# Fitting a minibinder to a HicB-like antitoxin

This site asks a binder to cover greasy patches while accommodating the acidic side chains scattered around them, across both strands and helices. The target is a HicB-like antitoxin domain-containing protein from Lactobacillaceae.

Target sequence: MTQNSQVIYPIILHPEDTGGYSVEIPDLADSWTQGDNPIEALDMARDLIGTLLVDETTFPVATPFEDLTVTAPAIKSLVEVDMRVFRQNHTHIVRKNVSIPEYLNVLGKKQGLNFSEVLTEALHDKLNA

The starting binder has 63 residues and meets the target with two helices: DEEIERLFSRLAFILRLIKAMRELVRREPDGDSIKARRLRRFIEKLAARAARILKRIIERARQ

Predicted complex (target, then binder):
């Protein structure tokens, strides 16, 4: 569903006359990237997909791979991005001021809880991230 | 020179991509959001490639 951390999108690789590829991602506002070889083209596509979706709560519906029509020499391929991993690899730690009930603060301190760790775990669970 | 023409075409395409991504950065409401930071990093990658292509064009044209 829209909260699945893994997304898969079809892409179209358009070979350039003298090498390399222009890469089209139709389902993400027909966005484009490029690569000098197939590995780089796929890496750049993954990076672009992750980047365009990183702050989104819902993801565009992917065109089924079999419904995508390409004409030679263009090549269609699939790119998978784990959005949870992508976000984790590119996030910064931020500070947040929060108010909590006094008795929880006192008890938490006595038990030696790491409040940041507890909050982060709760957010992971709540957001299913 | 066919190689020079190829390199110019490649350069032009990359410059169009950079322009499009700069517009996306401009439209971000938070200039320090994860997306804005990633778009700038992507632009940096593309700019580095554009610079290498330009260098190749200059070197080829001097032959």
């Amino acid at each position: 569903m829209t909260q699945n951390s893994q997304v898969i999108y079809p892409i179209i690789l358009h070979p350039e006359d003298t090498g390399g590829y222009s890469v089209e991602i139709p389902d993400l506002a027909d966005s484009w990237t490029q690569g000098d070889n197939p590995i780089e083209a796929l890496d750049m596509a993954r990076d672009l997909i992750g980047t365009l979706l990183v702050d989104e709560t819902t993801f565009p519906v992917a065109t089924p791979f079999e419904d995508l029509t390409v004409t030679a020499p263009a090549i269609k391929s699939l790119v998978e991005v784990d959005m949870r991993v992508f976000r984790q690899n590119h996030t910064h730690i931020v500070r947040k001021n929060v108010s909590i009930p006094e008795y929880l603060n006192v008890l938490g301190k006595k038990q030696g809880l790491n409040f940041s760790e507890v909050l982060t775990e709760a957010l992971h669970d709540k957001l299913n991230a | 020179d066919e190689e020079i023409e190829r390199l110019f075409s490649r350069l032009a395409f990359i410059l169009r991509l950079i322009k499009a991504m700069r517009e996306l950065v401009r439209r971000e409401p938070d200039g320090d959001s994860i997306k804005a930071r990633r778009l700038r990093r992507f632009i940096e990658k593309l700019a580095a490639r554009a610079a290498r292509i330009l260098k190749r064009i200059i070197e080829r044209a001097r032959q």

Nothing here was made or assayed; structures and binding effects are all computed. Each variant is compared with the template, the best design so far. Replacements are always in the binder.

## p.Leu17Ala

The predicted binding outlook for p.Leu17Ala is strongly negative. In helix 1, leucine rests against target Trp32 and Thr33, while alanine reaches only Trp32. A methyl group probably leaves this patch underfilled.

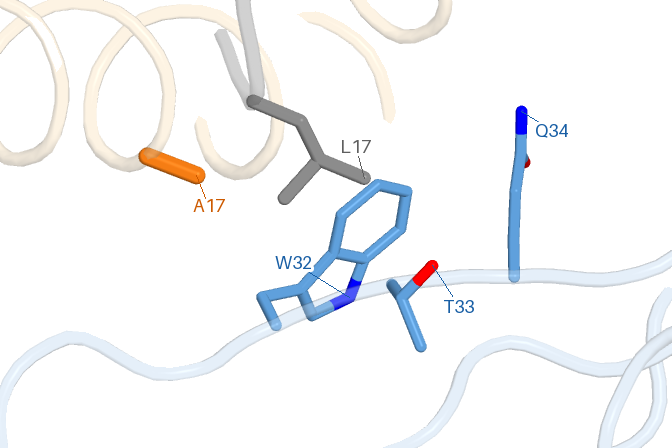
p.Leu17Ala beside target Trp32, Thr33 and Gln34, with the old side chain gray, the new one orange and target residues blue. The close-ups each come from a single predicted structure, whose polar contacts are dashed; the text goes by what most predictions agree on, which may be fewer bonds.

## p.Met21Ala + p.Lys35Arg

Under p.Met21Ala + p.Lys35Arg, the modelled interface becomes neither stronger nor weaker. Position 21 loses target Leu48. In helix 2, Arg35 adds a hydrogen bond to the target's Leu52 backbone and a salt bridge to its Glu56. Loss and gain may cancel, and the template stays.

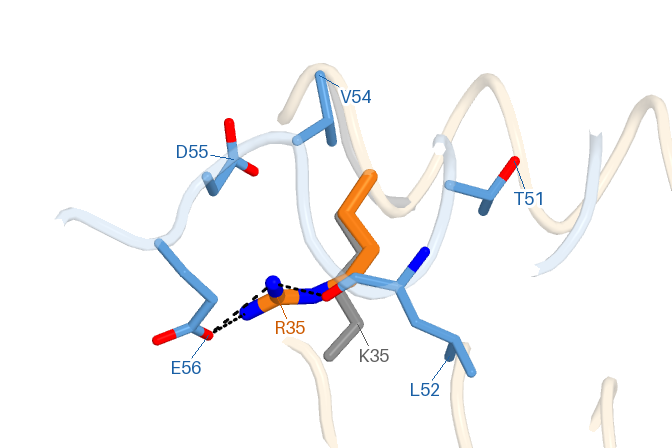
p.Lys35Arg with target Thr51, Leu52, Val54, Asp55 and Glu56.

## p.Ile34Gln + p.Arg38Gln + p.Phe42Glu

For p.Ile34Gln + p.Arg38Gln + p.Phe42Glu, the predicted call is much worse. The model cannot place this binder reliably. Originally, Ile34 covers target Val54, Arg38 pairs with target Asp47, and Phe42 lies over target Met44, Asp47 and Leu48. Removing nonpolar surface and a positive charge while bringing an acid near Asp47 plausibly undermines helix 2.

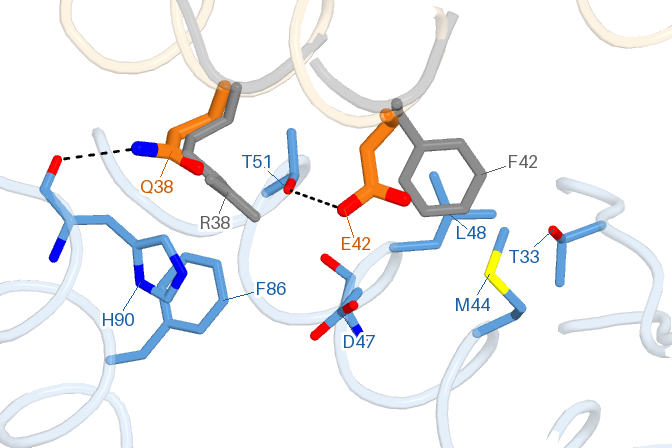
p.Phe42Glu and p.Arg38Gln around target Met44, Asp47, Leu48 and His90.

## p.Phe13Met + p.Ile14Thr + p.Phe42Trp

When you put in p.Phe13Met + p.Ile14Thr + p.Phe42Trp, predicted affinity falls sharply. Met13 gives up the ring's contacts with target Ser22, Trp32 and Gln34. Thr14 hydrogen-bonds to target Gln34, where isoleucine packed, and Trp42 adds a bond to target Asp47. These bonds apparently cannot offset the losses, which include binder Lys45's salt bridge to Asp47.

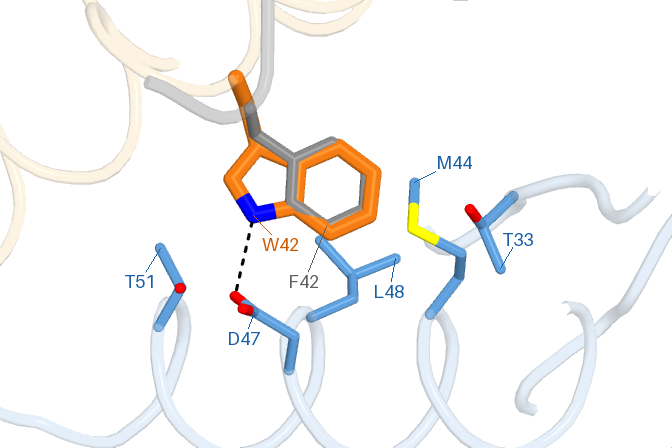
p.Phe42Trp with target Thr33, Met44, Asp47 and Leu48.

## p.Phe42Met

The thing to know about p.Phe42Met is that it strengthens the predicted interaction. Methionine keeps target Asp47 and Leu48 but leaves Thr33 and Met44, and binder Leu46 now meets Met44. A flexible chain may let the helix settle more comfortably than a ring does. This becomes the template.

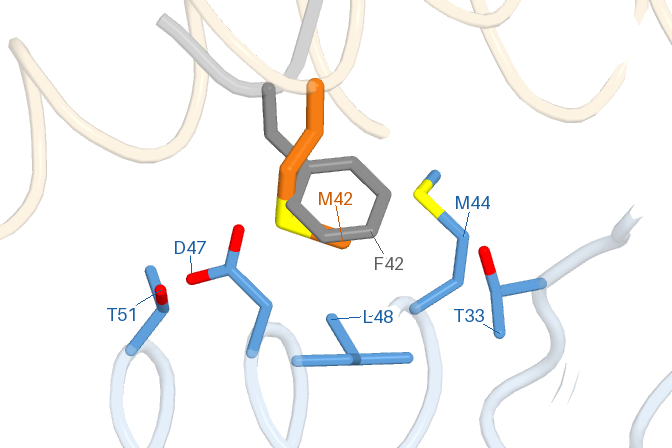
p.Phe42Met among target Thr33, Met44, Asp47, Leu48 and Thr51.

## p.Leu17His + p.Arg37Lys + p.Leu46Glu

The computed outlook for p.Leu17His + p.Arg37Lys + p.Leu46Glu is very unfavorable. His17 adds hydrogen bonds to target Trp32 and Thr33, and Glu46 trades target Met44 for a bond to Gln34. Lys37 loses arginine's hold on target His90 and His92. That loss, or the cost of burying polar groups, could be responsible.

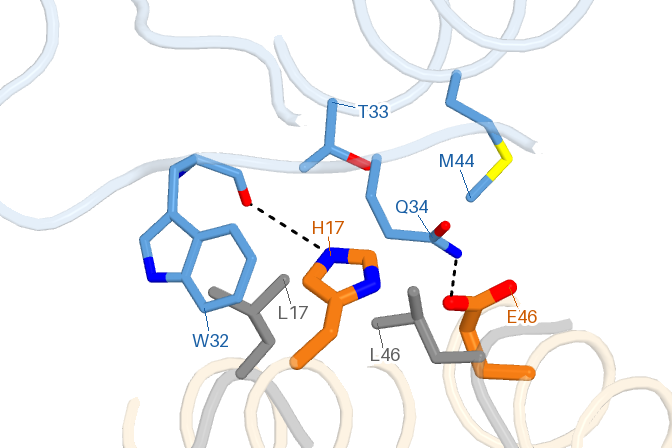
p.Leu17His and p.Leu46Glu near target Trp32, Thr33, Gln34 and Met44.

## p.Leu17Ile

With p.Leu17Ile, the modelled interface is about as strong as before. Isoleucine covers target Trp32 and Thr33 as leucine does, suggesting that nonpolar bulk matters more than branching. The template keeps leucine.

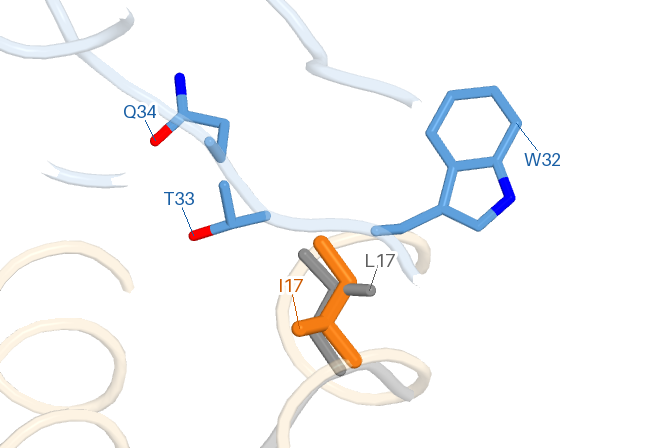
p.Leu17Ile against target Trp32, Thr33 and Gln34.

## p.Lys35Leu

On p.Lys35Leu, the predicted call is far worse. Lysine only grazes target Thr51, Leu52, Val54 and Asp55, whereas leucine settles against Thr51 and Val54. The contacts do not explain the drop, though losing a positive charge near Asp55 might contribute.

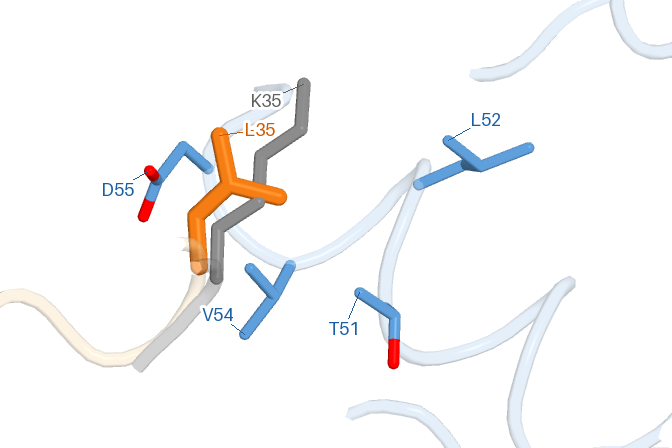
p.Lys35Leu beside target Thr51, Leu52, Val54 and Asp55.

## p.Phe13Leu

Put p.Phe13Leu into the binder and expected affinity falls. Phenylalanine lies against target Ser22 and Trp32, but leucine merely brushes Ser22. The broad ring probably spans this strand surface better.

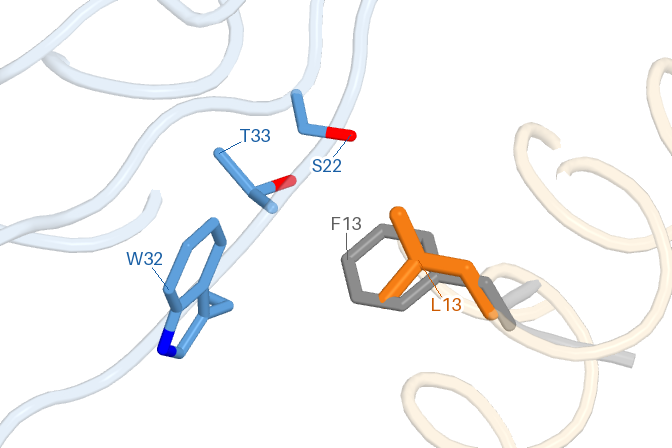
p.Phe13Leu over target Ser22, Trp32 and Thr33.

## p.Leu46Lys + p.Arg49Tyr

Together, p.Leu46Lys + p.Arg49Tyr greatly weaken the predicted interaction. Lys46 leaves target Met44 to hydrogen-bond with Thr33. Tyr49 makes a neutral hydrogen bond to target Asp36 where arginine made a salt bridge. Either trade could be costly.

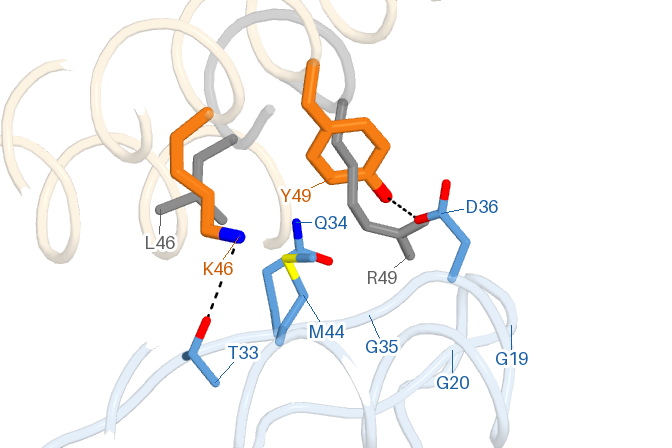
p.Arg49Tyr and p.Leu46Lys with target Thr33, Gln34, Asp36 and Met44.

## p.Ile14Met + p.Ile34Ala

For p.Ile14Met + p.Ile34Ala, the predicted outlook is strongly negative. No dependable binding arrangement emerges. In the template, Ile14 touches target Gln34, and Ile34 sits among target Val54, His90 and Thr91. Alanine likely underfills that spot, but the replacements cannot be judged separately.

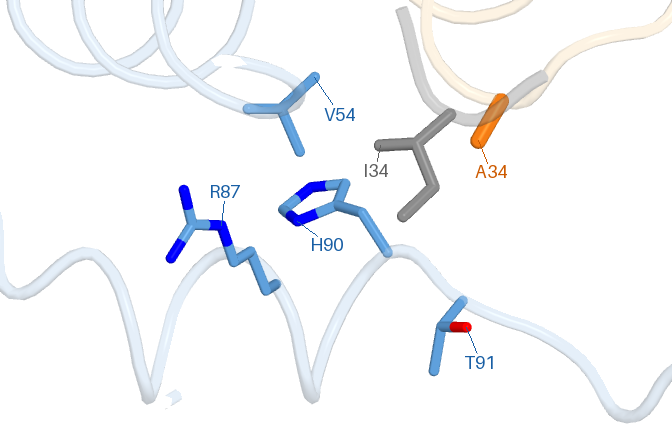
p.Ile34Ala near target Val54, Arg87, His90 and Thr91.

## p.Arg10Lys + p.Arg27Glu

Under p.Arg10Lys + p.Arg27Glu, the computed interface becomes stronger. Lys10 keeps arginine's salt bridge to target Glu16, adds one to Asp36 and hydrogen-bonds to Thr18, while releasing Gly19 and Gln34. Position 27 has no lasting target contact either way. Lysine may suit this acidic corner, but its effect is not isolated. Both replacements enter the template.

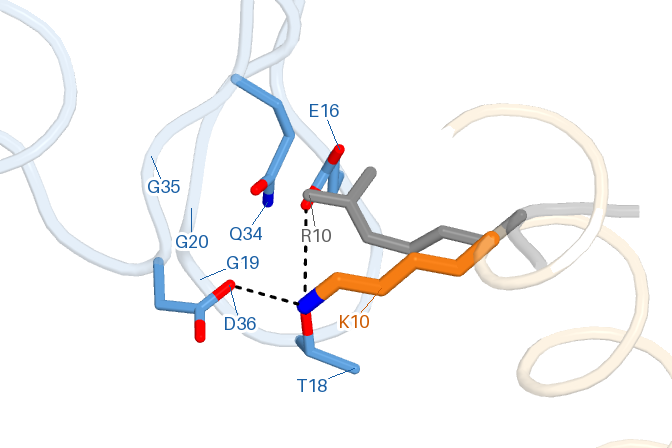
p.Arg10Lys among target Glu16, Thr18, Gln34 and Asp36.

## p.Ser9Lys + p.Met21Tyr + p.Ile53Thr

For p.Ser9Lys + p.Met21Tyr + p.Ile53Thr, the predicted call is better. Met21 only skims the target, whereas Tyr21 packs against target Leu48 and hydrogen-bonds to Thr33 and the Trp32 backbone. A ring with a polar tip seems suited to this mixed surface. Positions 9 and 53 stay off the interface but may contribute, and binder Lys10 loses target Glu16. All three replacements carry forward.

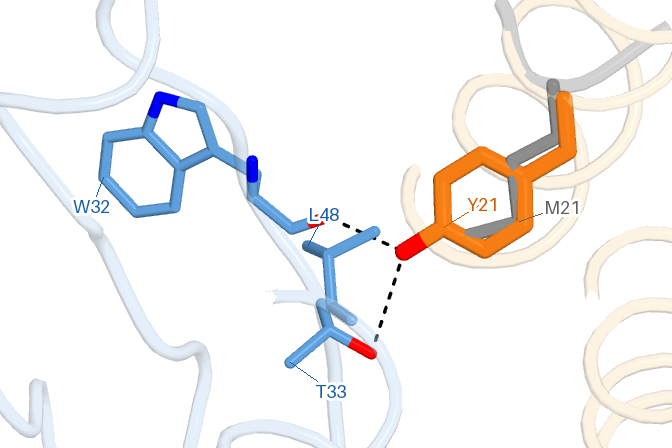
p.Met21Tyr with target Trp32, Thr33 and Leu48.

## p.Glu28Arg + p.Met42Phe + p.Arg49Asp

When you introduce p.Glu28Arg + p.Met42Phe + p.Arg49Asp, predicted affinity drops steeply. The binder shifts position. Arg28, in the loop, removes a like-charge encounter with target Asp55, and Phe42 touches the same residues as methionine. Asp49 loses arginine's salt bridge to target Glu40 and lands near target Glu16, so repulsion is a plausible contributor.

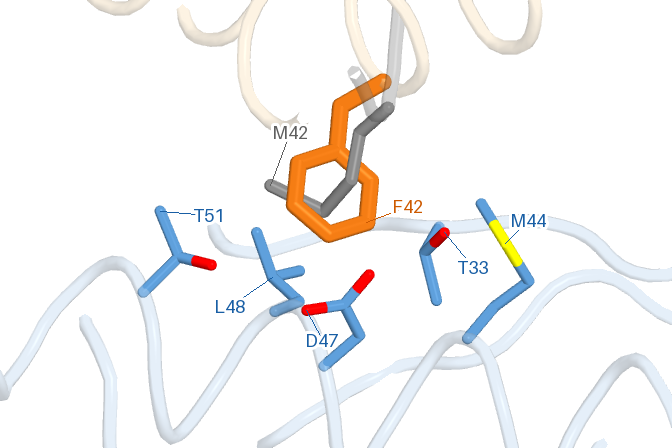
p.Met42Phe against target Met44, Asp47, Leu48 and Thr51.

## p.Arg6Lys + p.Lys35Leu

The point about p.Arg6Lys + p.Lys35Leu is that it leaves the predicted interaction essentially alone. Lys6 retains target Asp17, and Leu35 rests on target Thr51, which lysine only grazed. Leu35 was costly earlier, so its effect seems to depend on the surrounding sequence. The template stays.

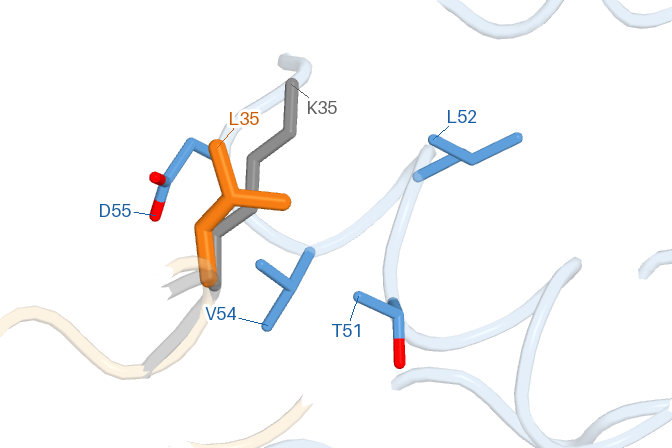
p.Lys35Leu near target Thr51, Leu52, Val54 and Asp55.

## p.Arg6Leu + p.Glu28Lys + p.Arg38His

The modelled outlook for p.Arg6Leu + p.Glu28Lys + p.Arg38His is heavily negative. The binder moves, Leu6 loses target Asp17, and Lys28 finds no steady partner. His38 gains target Phe86 but turns the Asp47 salt bridge into a hydrogen bond. Removing arginines beside target acids may outweigh relieving the repulsion at position 28.

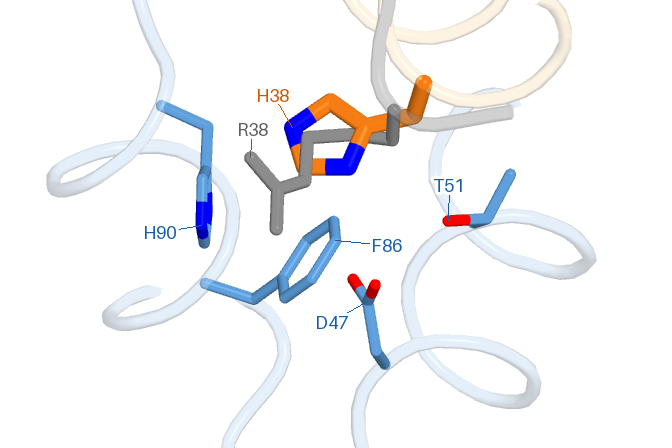
p.Arg38His with target Asp47, Thr51, Phe86 and His90.

## p.Leu7Asn + p.Lys10His + p.Lys35His

Under p.Leu7Asn + p.Lys10His + p.Lys35His, the predicted interface becomes much weaker. Asn7 hardly reaches target Thr18, which leucine covered, and His35 lies against target Thr51 and Val54. His10 touches target Thr18 and Gln34 but loses the Asp36 salt bridge. Being mostly uncharged, histidine is probably a poor substitute there.

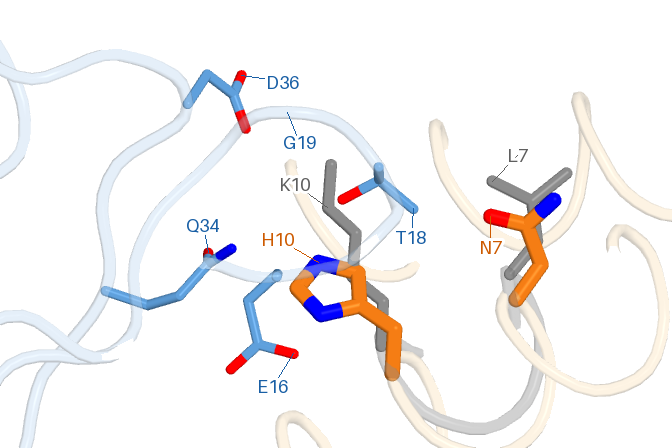
p.Lys10His and p.Leu7Asn near target Glu16, Thr18, Gln34 and Asp36.

## What this target wants

The best design carries p.Ser9Lys + p.Arg10Lys + p.Met21Tyr + p.Arg27Glu + p.Phe42Met + p.Ile53Thr. It is predicted to bind far better than the start, with a confidently modelled interface.

Final sequence: DEEIERLFKKLAFILRLIKAYRELVREEPDGDSIKARRLRRMIEKLAARAARTLKRIIERARQ

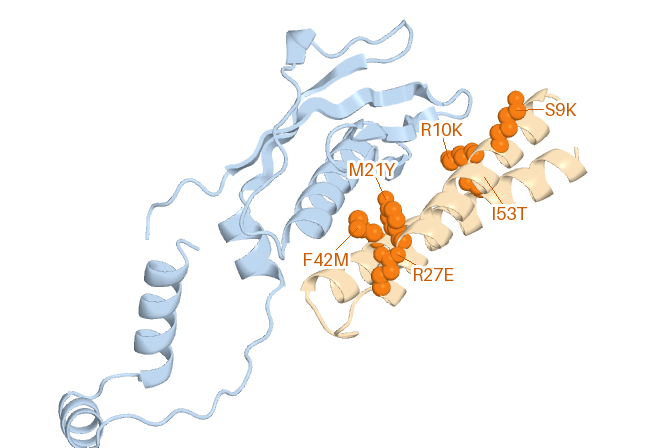
The final complex, with the target pale blue, the binder pale orange and side chains that differ from the start as orange spheres.

On helix 1, the predictions favor an aromatic ring at 13 and leucine or isoleucine at 17, both against target Trp32. Tyr21 adds packing and hydrogen bonds nearby. On helix 2, they favor flexible Met42 over target Leu48, with nonpolar Ile34 at target Val54 and Leu46 at target Met44.

Around this core, the favored designs meet target acids with positive charges: Lys10 at Asp36, Arg38 and Lys45 at Asp47, and Arg49 at Glu40. Binder Arg37 also holds target His90 and His92. Support for these charges, and for positions 21, 34 and 46, comes from combined replacements or modelled contacts alone.

The predictions argue against shrinking positions 13 and 17 and, less directly, against acids at 42, 46 or 49. Position 35 depends on context, so lysine is the cautious choice. They also discourage trading nonpolar packing or salt bridges for extra hydrogen bonds.